Designing a nanobody against a DUF1798 family protein from Amphibacillus

The chemical problem at this site on the Amphibacillus DUF1798 family protein was to cover a greasy surface mixed with charge. Its helices presented phenylalanine, leucine, valine and tyrosine alongside lysine, arginine and glutamate, and a loop added another arginine. Burying nonpolar groups is generally favorable, whereas charged groups need either a partner or access to water.

The target sequence: MKGKMPMLYKLTDQLQVASLKLRDRFLHHEAPEDPRDSDFFQMVKAETEPYFNLVAKWEELALDAVKSRKVIVHPQQIEATRENFELILLHSYYIDEKPKKFMELVQAIDYVCQQIKY

The starting nanobody (VHH): QLQLVESGGGLVQAGGSLRLSCTASGFANTMGWFRQGPGKEREFVASIFSIPDITYYADSVKGRFTISRDNAKNTLYLQMNSLKSEDTAVYYCATSKFLFSDGIDPNDVRYWGKGTRVTVSS

Computed backbone of the complex, before any changes:
């Protein structure tokens, strides 16, 4: 894994910034009146696609870094972080989770991101 | 990598019923079924979301097929009733990194299963 650590750190920072934006969206918005609405779905798809791509690329680089022993984090923590991020991404639009649980997911994501950076 | 394994395909008489299963190696928010009949392109059958908690069906199967999931077992099901010869196909379990709006676009599928064959005899 040559030259990938600066990119991993950059993507980790972006993931942390995104998590805070998603938290703010969750706290600021209400659930859609009709979650089956096609216009709402298309908006969610368009707005979330870059974040799904971000976390997928982050996971790839993070797992490579763990395999190369450049980061001391268990691979399962990396995979769980990708899953938790995907959950808050969707919950921040559909507002269909309890606030305490949402915040626990944000904290779990941030914890792993800190382990990668420091 | 998410692994998808389908089962439950087979031969069934028209008007009969069959239940397909798909076991995933981990959680996926959006899961669905596609099928490919002889000489046809792969087409959407049904999808289920955990977030939001909703389902979608292709018009050709509405009222006859029911999609469901058991999140504790990471297992997706397709209950197929009132089967017709045109339901003959290889059925594929699928997940998406994007939401399946109406479930039409196979290009949004992140992982495919190997498929299970369903043959409906007249």
């Amino acid at each position: 894994m040559k030259g990938k650590m600066p990119m991993l750190y950059k993507l980790t920072d972006q993931l942390q910034v995104a998590s805070l934006k998603l938290r703010d969206r969750f706290l600021h918005h209400e659930a859609p009146e009709d979650p089956r609405d096609s216009d709402f779905f298309q908006m969610v798809k368009a707005e979330t696609e870059p974040y799904f791509n971000l976390v997928a690329k982050w996971e790839e680089l993070a797992l490579d870094a763990v395999k190369s022993r450049k980061v001391i984090v268990h691979p399962q923590q990396i995979e769980a972080t990708r899953e938790n991020f995907e959950l808050i991404l969707l919950h921040s639009y559909y507002i269909d989770e309890k606030p305490k649980k949402f915040m626990e997911l944000v904290q779990a994501i941030d914890y792993v991101c800190q382990q990668i950076k420091y | 990598q998410l692994q998808l394994v389908e089962s439950g395909g087979g031969l069934v008489q028209a008007g009969g019923s069959l239940r397909l299963s798909c076991t995933a190696s981990g959680f996926a928010n959006t899961m669905g079924w596609f099928r490919q009949g002889p000489g046809k392109e792969r087409e959407f059958v049904a999808s289920i979301f955990s977030i939001p908690d909703i389902t979608y069906y292709a018009d050709s199967v509405k009222g006859r097929f029911t999609i469901s999931r058991d999140n504790a077992k990471n297992t997706l099901y397709l209950q197929m009733n009132s089967l017709k010869s045109e339901d003959t196909a290889v059925y594929y379990c699928a997940t998406s990194k994007f939401l399946f709006s109406d479930g039409i676009d196979p290009n949004d599928v992140r992982y495919w299963g190997k498929g299970t064959r369903v043959t409906v005899s007249s």

Every structure and binding effect here came from computation, so treat them as plausible guesses rather than measurements. Numbering runs sequentially along each chain, not by an antibody scheme.

In the starting model, binder Phe27, Asn29, Ile51 and Pro52 covered target Leu87, Leu90 and Tyr94, while binder Ile54 and Thr55 met target Arg36. Binder Phe98, Leu99 and Ser101 lay along the helical stretch from target Phe41 to Phe52. Salt bridges joined binder Asp108 to target Lys45 and binder Arg110 to target Glu86. All mutations were in the binder, each made on the current lead, meaning the best design up to that point.

1. The binder bearing leucine 99 to serine was predicted to perform much like the starting design, which remained the lead. Leucine had rested against target Phe41, Val44, Leu90 and Tyr94, and the small, polar serine kept none of these contacts. However, the pose shifted and binder Phe100 settled against target Val44 and Lys45, perhaps making up the loss.

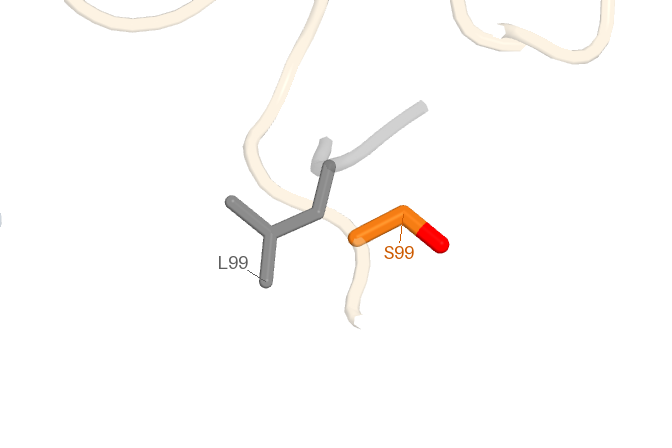
Leucine 99 to serine, with the old binder laid onto the new pose, the old side chain gray and the new one orange; target residues, blue in close-ups, are too distant to appear here. Here and below, any dashes link polar atoms that lie close in one sampled model; the description keeps to bonds found in a majority of the models.

2. The modelled interface after serine 101 to glycine was about as stable as before, so the lead stayed. Serine had leaned on target Phe41, while glycine made no lasting contact, suggesting that this small interaction contributed little.

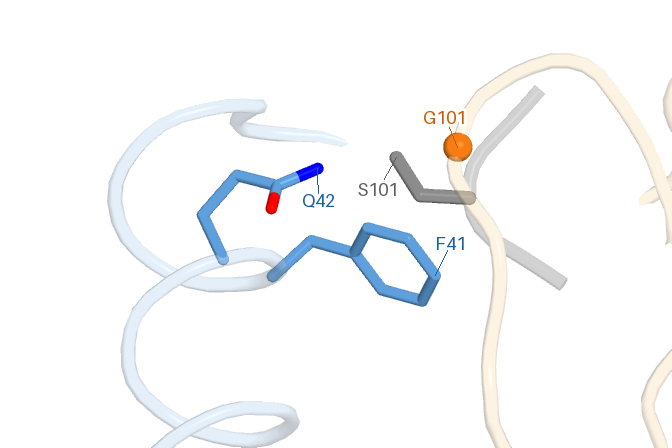
Serine 101 to glycine, with target Phe41 and Gln42.

3. Basically, combining proline 52 to phenylalanine, isoleucine 54 to tyrosine and serine 101 to histidine pushed predicted binding downward. The proline had contacted target Pro35 and Tyr94, the isoleucine target Arg36, and the serine target Phe41. The mutant could not be placed reliably. Three bulkier rings may have crowded the interface, but no single one could be blamed.

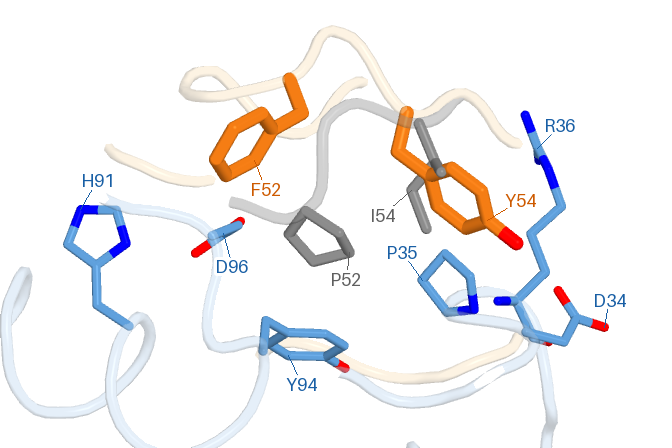
Proline 52 to phenylalanine and isoleucine 54 to tyrosine, laid onto the earlier pose, near target Pro35, Arg36, His91 and Tyr94.

4. Predicted binding after phenylalanine 98 to glycine and phenylalanine 100 to valine was much stronger, and this mutant became the current lead. Binder Phe98 had lain against target Lys45, Glu49 and Phe52, whereas glycine only grazed the last of these. Position 100 made glancing contact both before and after. Elsewhere, binder Pro52 reached target Phe41, and binder Gln1 and Asp53 gained backbone hydrogen bonds to target Glu79 and Arg36, respectively. Shedding bulk may have let the nanobody seat better, although the two mutations were not separated.

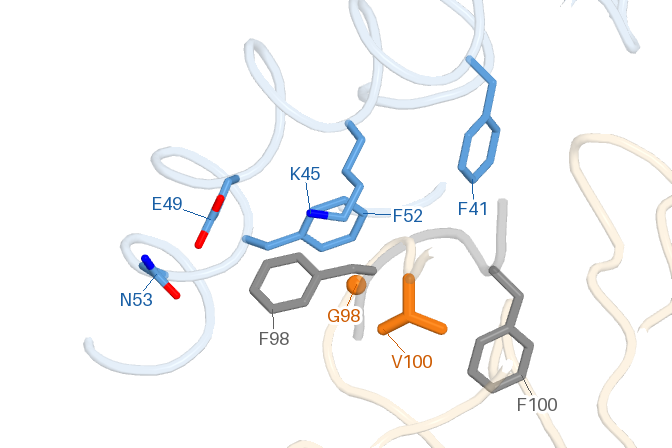
Phenylalanine 98 to glycine and phenylalanine 100 to valine, with target Phe41, Lys45, Glu49 and Phe52.

5. The binder bearing aspartate 53 to glutamate, glycine 98 to glutamate and tyrosine 111 to aspartate fell far short of the current lead in the prediction. Binder Asp53 had held target Arg36 through a salt bridge and a backbone hydrogen bond, while the other two positions only brushed the target. No trustworthy pose emerged. Added negative charge near a glutamate-bearing surface was one possible cause.

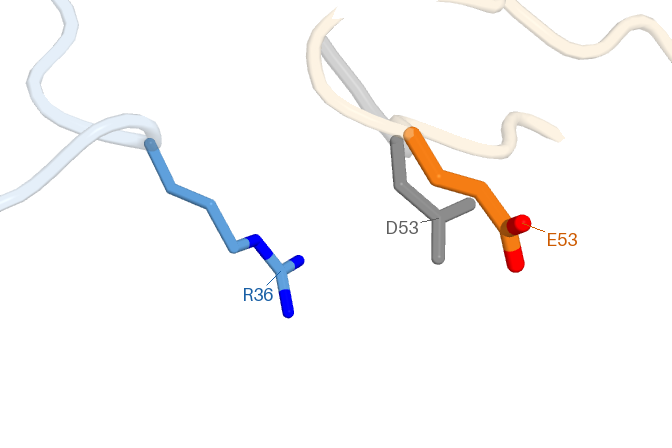
Aspartate 53 to glutamate, with target Arg36.

6. The interface after isoleucine 51 to threonine, aspartate 53 to glutamate and leucine 99 to isoleucine was predicted to be far less stable. Binder Ile51 had covered target Leu90, His91 and Tyr94, and binder Leu99 had met target Phe41, Val44, Lys45 and Leu90. Altering both nonpolar contacts along with the partner of target Arg36 may have been too disruptive, but the mutant's placement was too uncertain to tell.

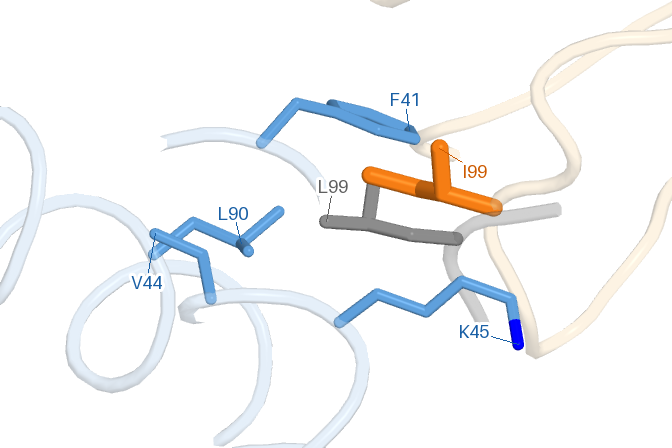
Leucine 99 to isoleucine, laid onto the earlier pose, with target Phe41, Val44, Lys45 and Leu90.

7. Aspartate 53 to proline pushed predicted binding upward and was carried forward. Proline gave up the salt bridge to target Arg36 but kept the backbone hydrogen bond and laid its ring against that arginine. Binder Arg110 also came to rest against target Arg82. Exposed salt bridges are often worth little in water, so ring contact and a stiffer loop plausibly outweighed the lost charge pair.

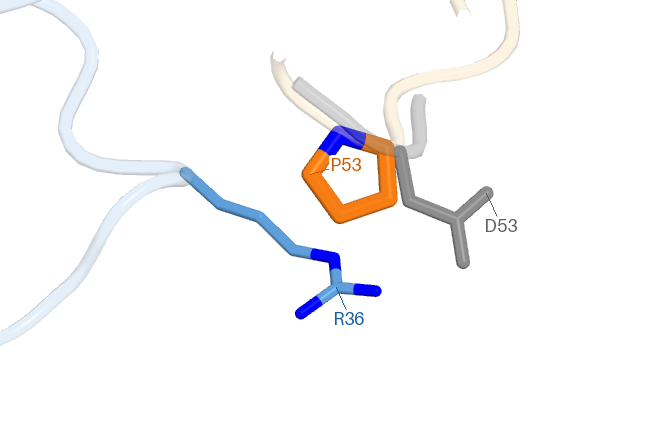
Aspartate 53 to proline, with target Arg36.

8. Computed binding after proline 53 to glycine was much weaker. The backbone hydrogen bond to target Arg36 survived, but the ring contact disappeared, and binder Pro52 left target Phe41, which binder Ser101 now met instead. This suggested that proline offered shape and rigidity that the hydrogen bond alone could not replace.

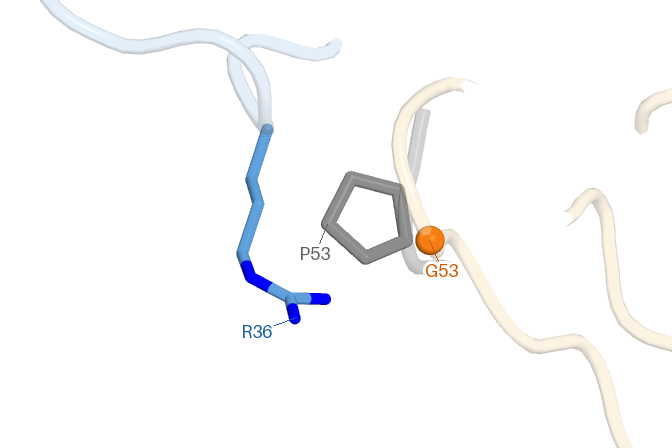
Proline 53 to glycine, with target Arg36.

9. The binder bearing serine 101 to threonine and arginine 110 to aspartate was predicted to underperform the current lead badly. The serine had sat against target Lys45, and the arginine had paired with target Glu86 despite lying near the positive target Arg82. Reversing the charge could have turned that attraction into repulsion, though there was no dependable pose to inspect and threonine may have contributed.

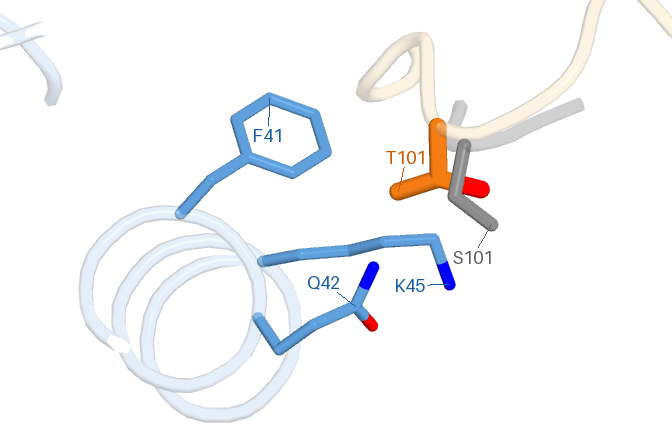
Serine 101 to threonine, laid onto the earlier pose, with target Phe41, Gln42 and Lys45.

10. The modelled interface after threonine 55 to alanine was far less stable. The threonine had no persistent target contact in the current lead, and the mutant found no convincing position, so contacts did not explain the result. Threonine may have helped shape the loop facing target Arg36.

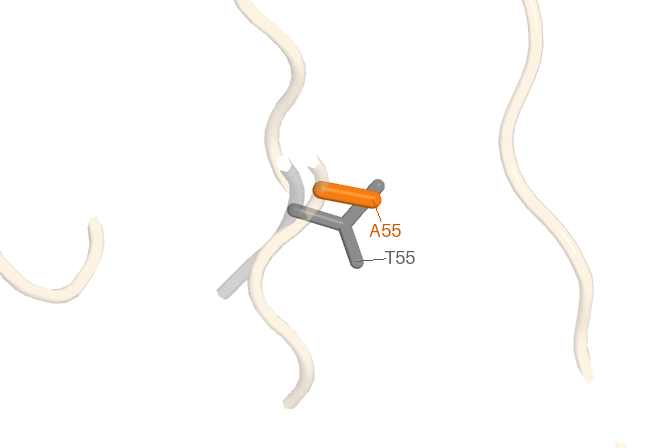
Threonine 55 to alanine, with no target residue near enough to be drawn.

11. Basically, proline 52 to serine drove predicted binding sharply downward. Proline had nestled against target Phe41 and Tyr94, whereas serine turned to target Pro35 and hydrogen bonded to its backbone. Binder Pro53 lost its hydrogen bond to target Arg36, and binder Asn29 left target Leu90. New contacts from binder Phe49 and Leu99 apparently could not replace a ring that both met the aromatics and restrained the loop.

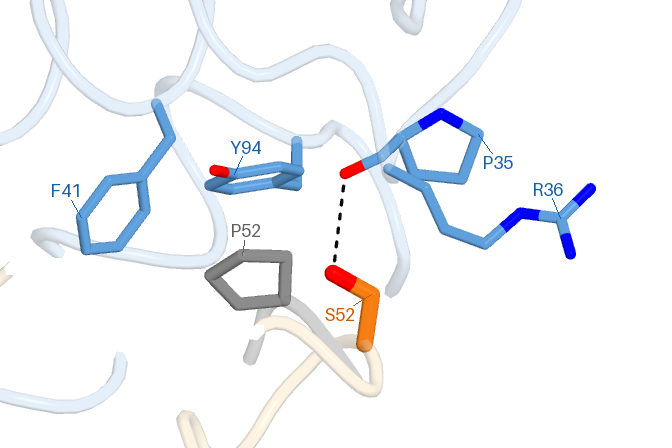
Proline 52 to serine, with target Pro35, Arg36, Phe41 and Tyr94.

12. Binding after leucine 99 to isoleucine, this time alone, was expected to be much weaker. Both isomers contacted target Phe41, Lys45 and Leu90, so the local contacts offered no explanation. Farther away, binder Pro53 lost its ring contact with target Arg36 and binder Ile51 gained target His91. Isoleucine branches closer to the backbone, which may have altered how the nanobody sat.

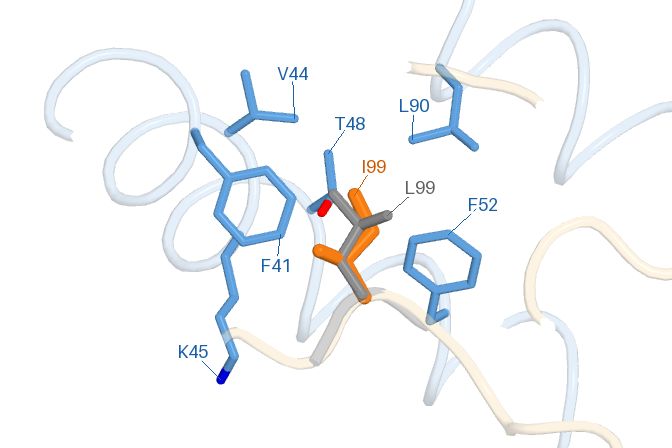
Leucine 99 to isoleucine, with target Phe41, Val44, Lys45, Thr48, Phe52 and Leu90.

13. The binder bearing phenylalanine 27 to asparagine, lysine 97 to leucine and leucine 99 to aspartate trailed the current lead by a wide predicted margin. The phenylalanine had covered target Leu87, the lysine had hydrogen bonded to target Asn53, and the leucine had met target Phe41, Lys45 and Leu90. The new pose was unresolved. Putting polar or charged groups against greasy surfaces was probably costly, but the individual effects remained unknown.

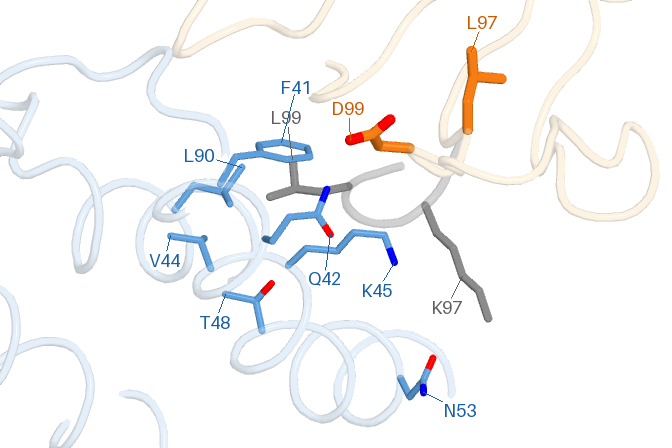
Leucine 99 to aspartate and lysine 97 to leucine, laid onto the earlier pose, near target Phe41, Lys45, Asn53 and Leu90.

14. The interface after serine 50 to alanine, valine 100 to phenylalanine and glycine 103 to proline was predicted to be far more stable, and all three entered the current lead. Valine had only skimmed the target, but the restored phenylalanine pressed against target Phe41, Val44, Lys45 and Leu90. Binder Leu99 moved from target Phe41 and Lys45 to target Phe52, while binder Phe27 gained target Leu90 and a backbone hydrogen bond to target Glu83. A broad ring plausibly suited this largely nonpolar patch. Still, binder Ala50 and Pro103, which made no regular target contact, may have shaped the loops, so the credit belonged to the set.

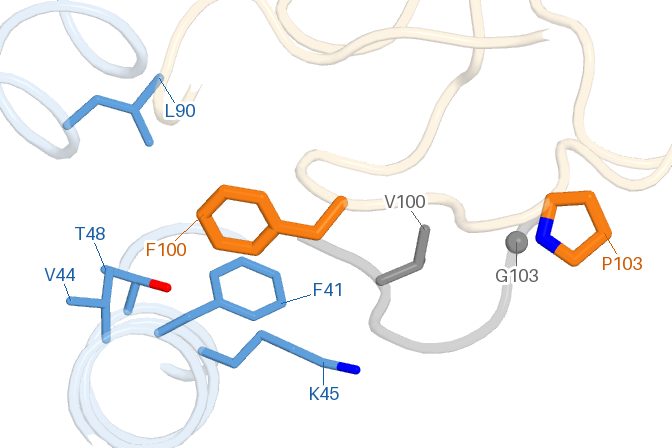
Valine 100 to phenylalanine and glycine 103 to proline, with target Phe41, Val44, Lys45, Thr48 and Leu90.

15. Together, isoleucine 51 to leucine, leucine 99 to isoleucine and phenylalanine 100 to histidine pushed computed binding steeply downward. All three original residues had converged on target Leu90, and the mutant had no reliable placement. Changed branching and a smaller, more polar ring probably spoiled that shared fit.

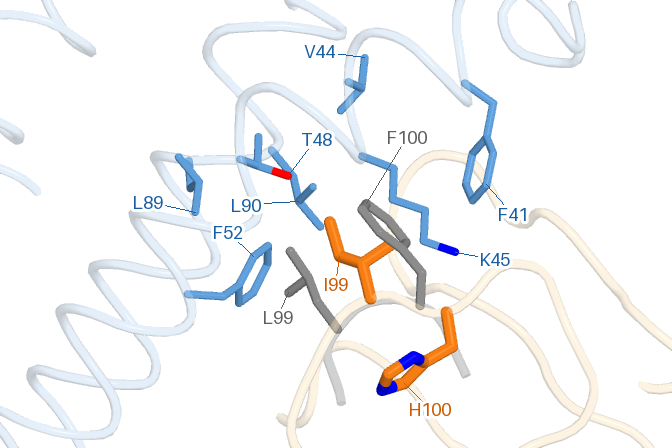
Leucine 99 to isoleucine and phenylalanine 100 to histidine, near target Phe41, Val44, Lys45, Phe52 and Leu90.

16. Predicted binding after leucine 99 to tryptophan was much weaker. Leucine had touched target Phe52, Glu86 and Leu90. Tryptophan left the glutamate and spread onto target Phe41, Val44 and Lys45, which binder Phe100 already covered. That phenylalanine traded target Val44 for Phe52, and binder Phe27 lost its hold on target Glu83 and Leu90. The large ring seemingly displaced its neighbors, a cost that a regained salt bridge from binder Arg110 to target Glu86 did not repay.

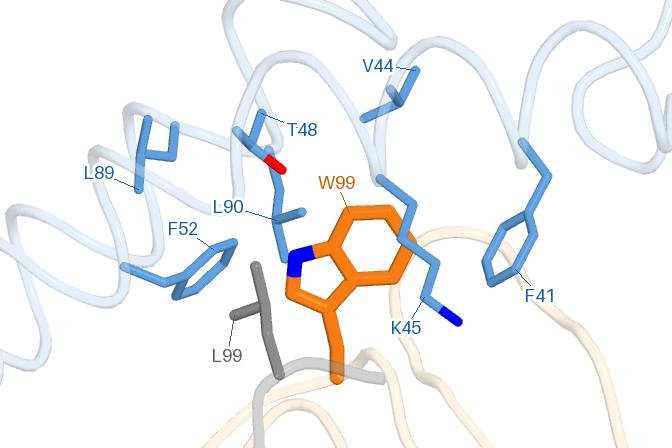
Leucine 99 to tryptophan, near target Phe41, Val44, Lys45, Phe52 and Leu90.

17. The binder bearing proline 52 to isoleucine and tyrosine 111 to arginine greatly underperformed the current lead in the model. Isoleucine kept target Tyr94 but missed target Phe41, and binder Pro53 lost its hydrogen bond to target Arg36. Position 111 gave up only a faint contact with target Glu79. The resemblance to the serine mutant at position 52 pointed toward loss of the proline, although the arginine could not be excluded.

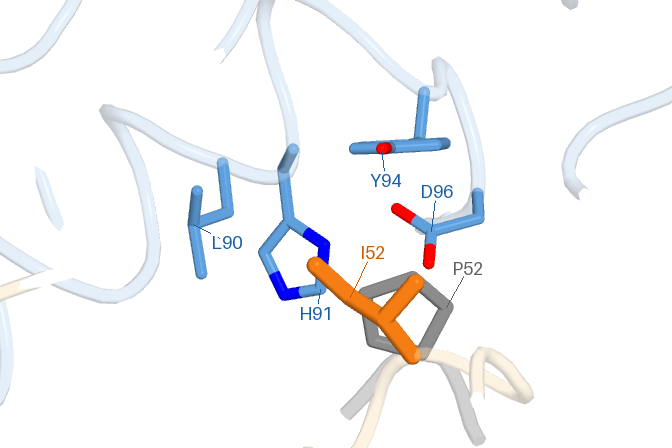
Proline 52 to isoleucine, with the old binder laid onto the new pose, beside target Leu90, His91, Tyr94 and Asp96.

The best design was mutant 14, which had a confidently modelled interface and was predicted to bind far better than the start. Its net mutations were serine 50 to alanine, aspartate 53 to proline, phenylalanine 98 to glycine and glycine 103 to proline, with position 100 back at its original phenylalanine.

The final sequence: QLQLVESGGGLVQAGGSLRLSCTASGFANTMGWFRQGPGKEREFVASIFAIPPITYYADSVKGRFTISRDNAKNTLYLQMNSLKSEDTAVYYCATSKGLFSDPIDPNDVRYWGKGTRVTVSS

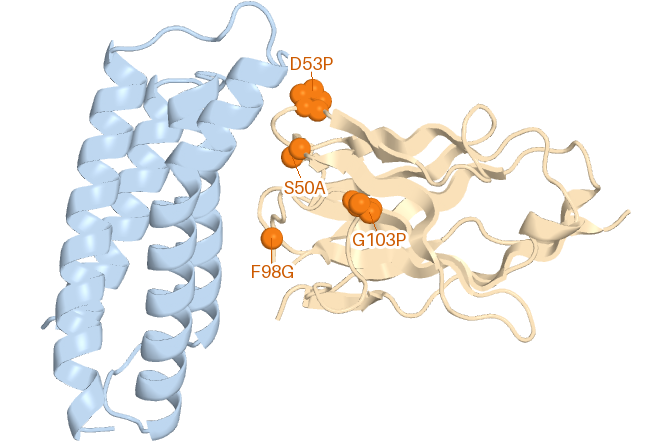
The whole final complex, with the target pale blue, the binder pale orange and the side chains that differ from the start as orange spheres.

Overall, the predictions favored a closely fitted nonpolar cover around target Leu90 and Phe41. On the binder, that meant aromatic Phe27 and Phe100 and aliphatic Ile51 and Leu99, supported by Asn29, Phe49 and Ile54, with glycine at 98. They also favored prolines at binder positions 52 and 53, the first against target Phe41 and Tyr94 and the second against target Arg36. The final polar links were backbone hydrogen bonds to target Arg36, Glu79 and Glu83, with no salt bridge remaining.

The predictions argued against replacing either of those prolines, trimming binder Thr55 to alanine, or putting isoleucine or tryptophan at binder position 99, even though serine was tolerated there in the starting design. Mutants that added acidic residues also fared poorly, though always alongside other mutations. In these models, the target preferred side chains that left their neighbors well seated over ones that simply touched more of its surface.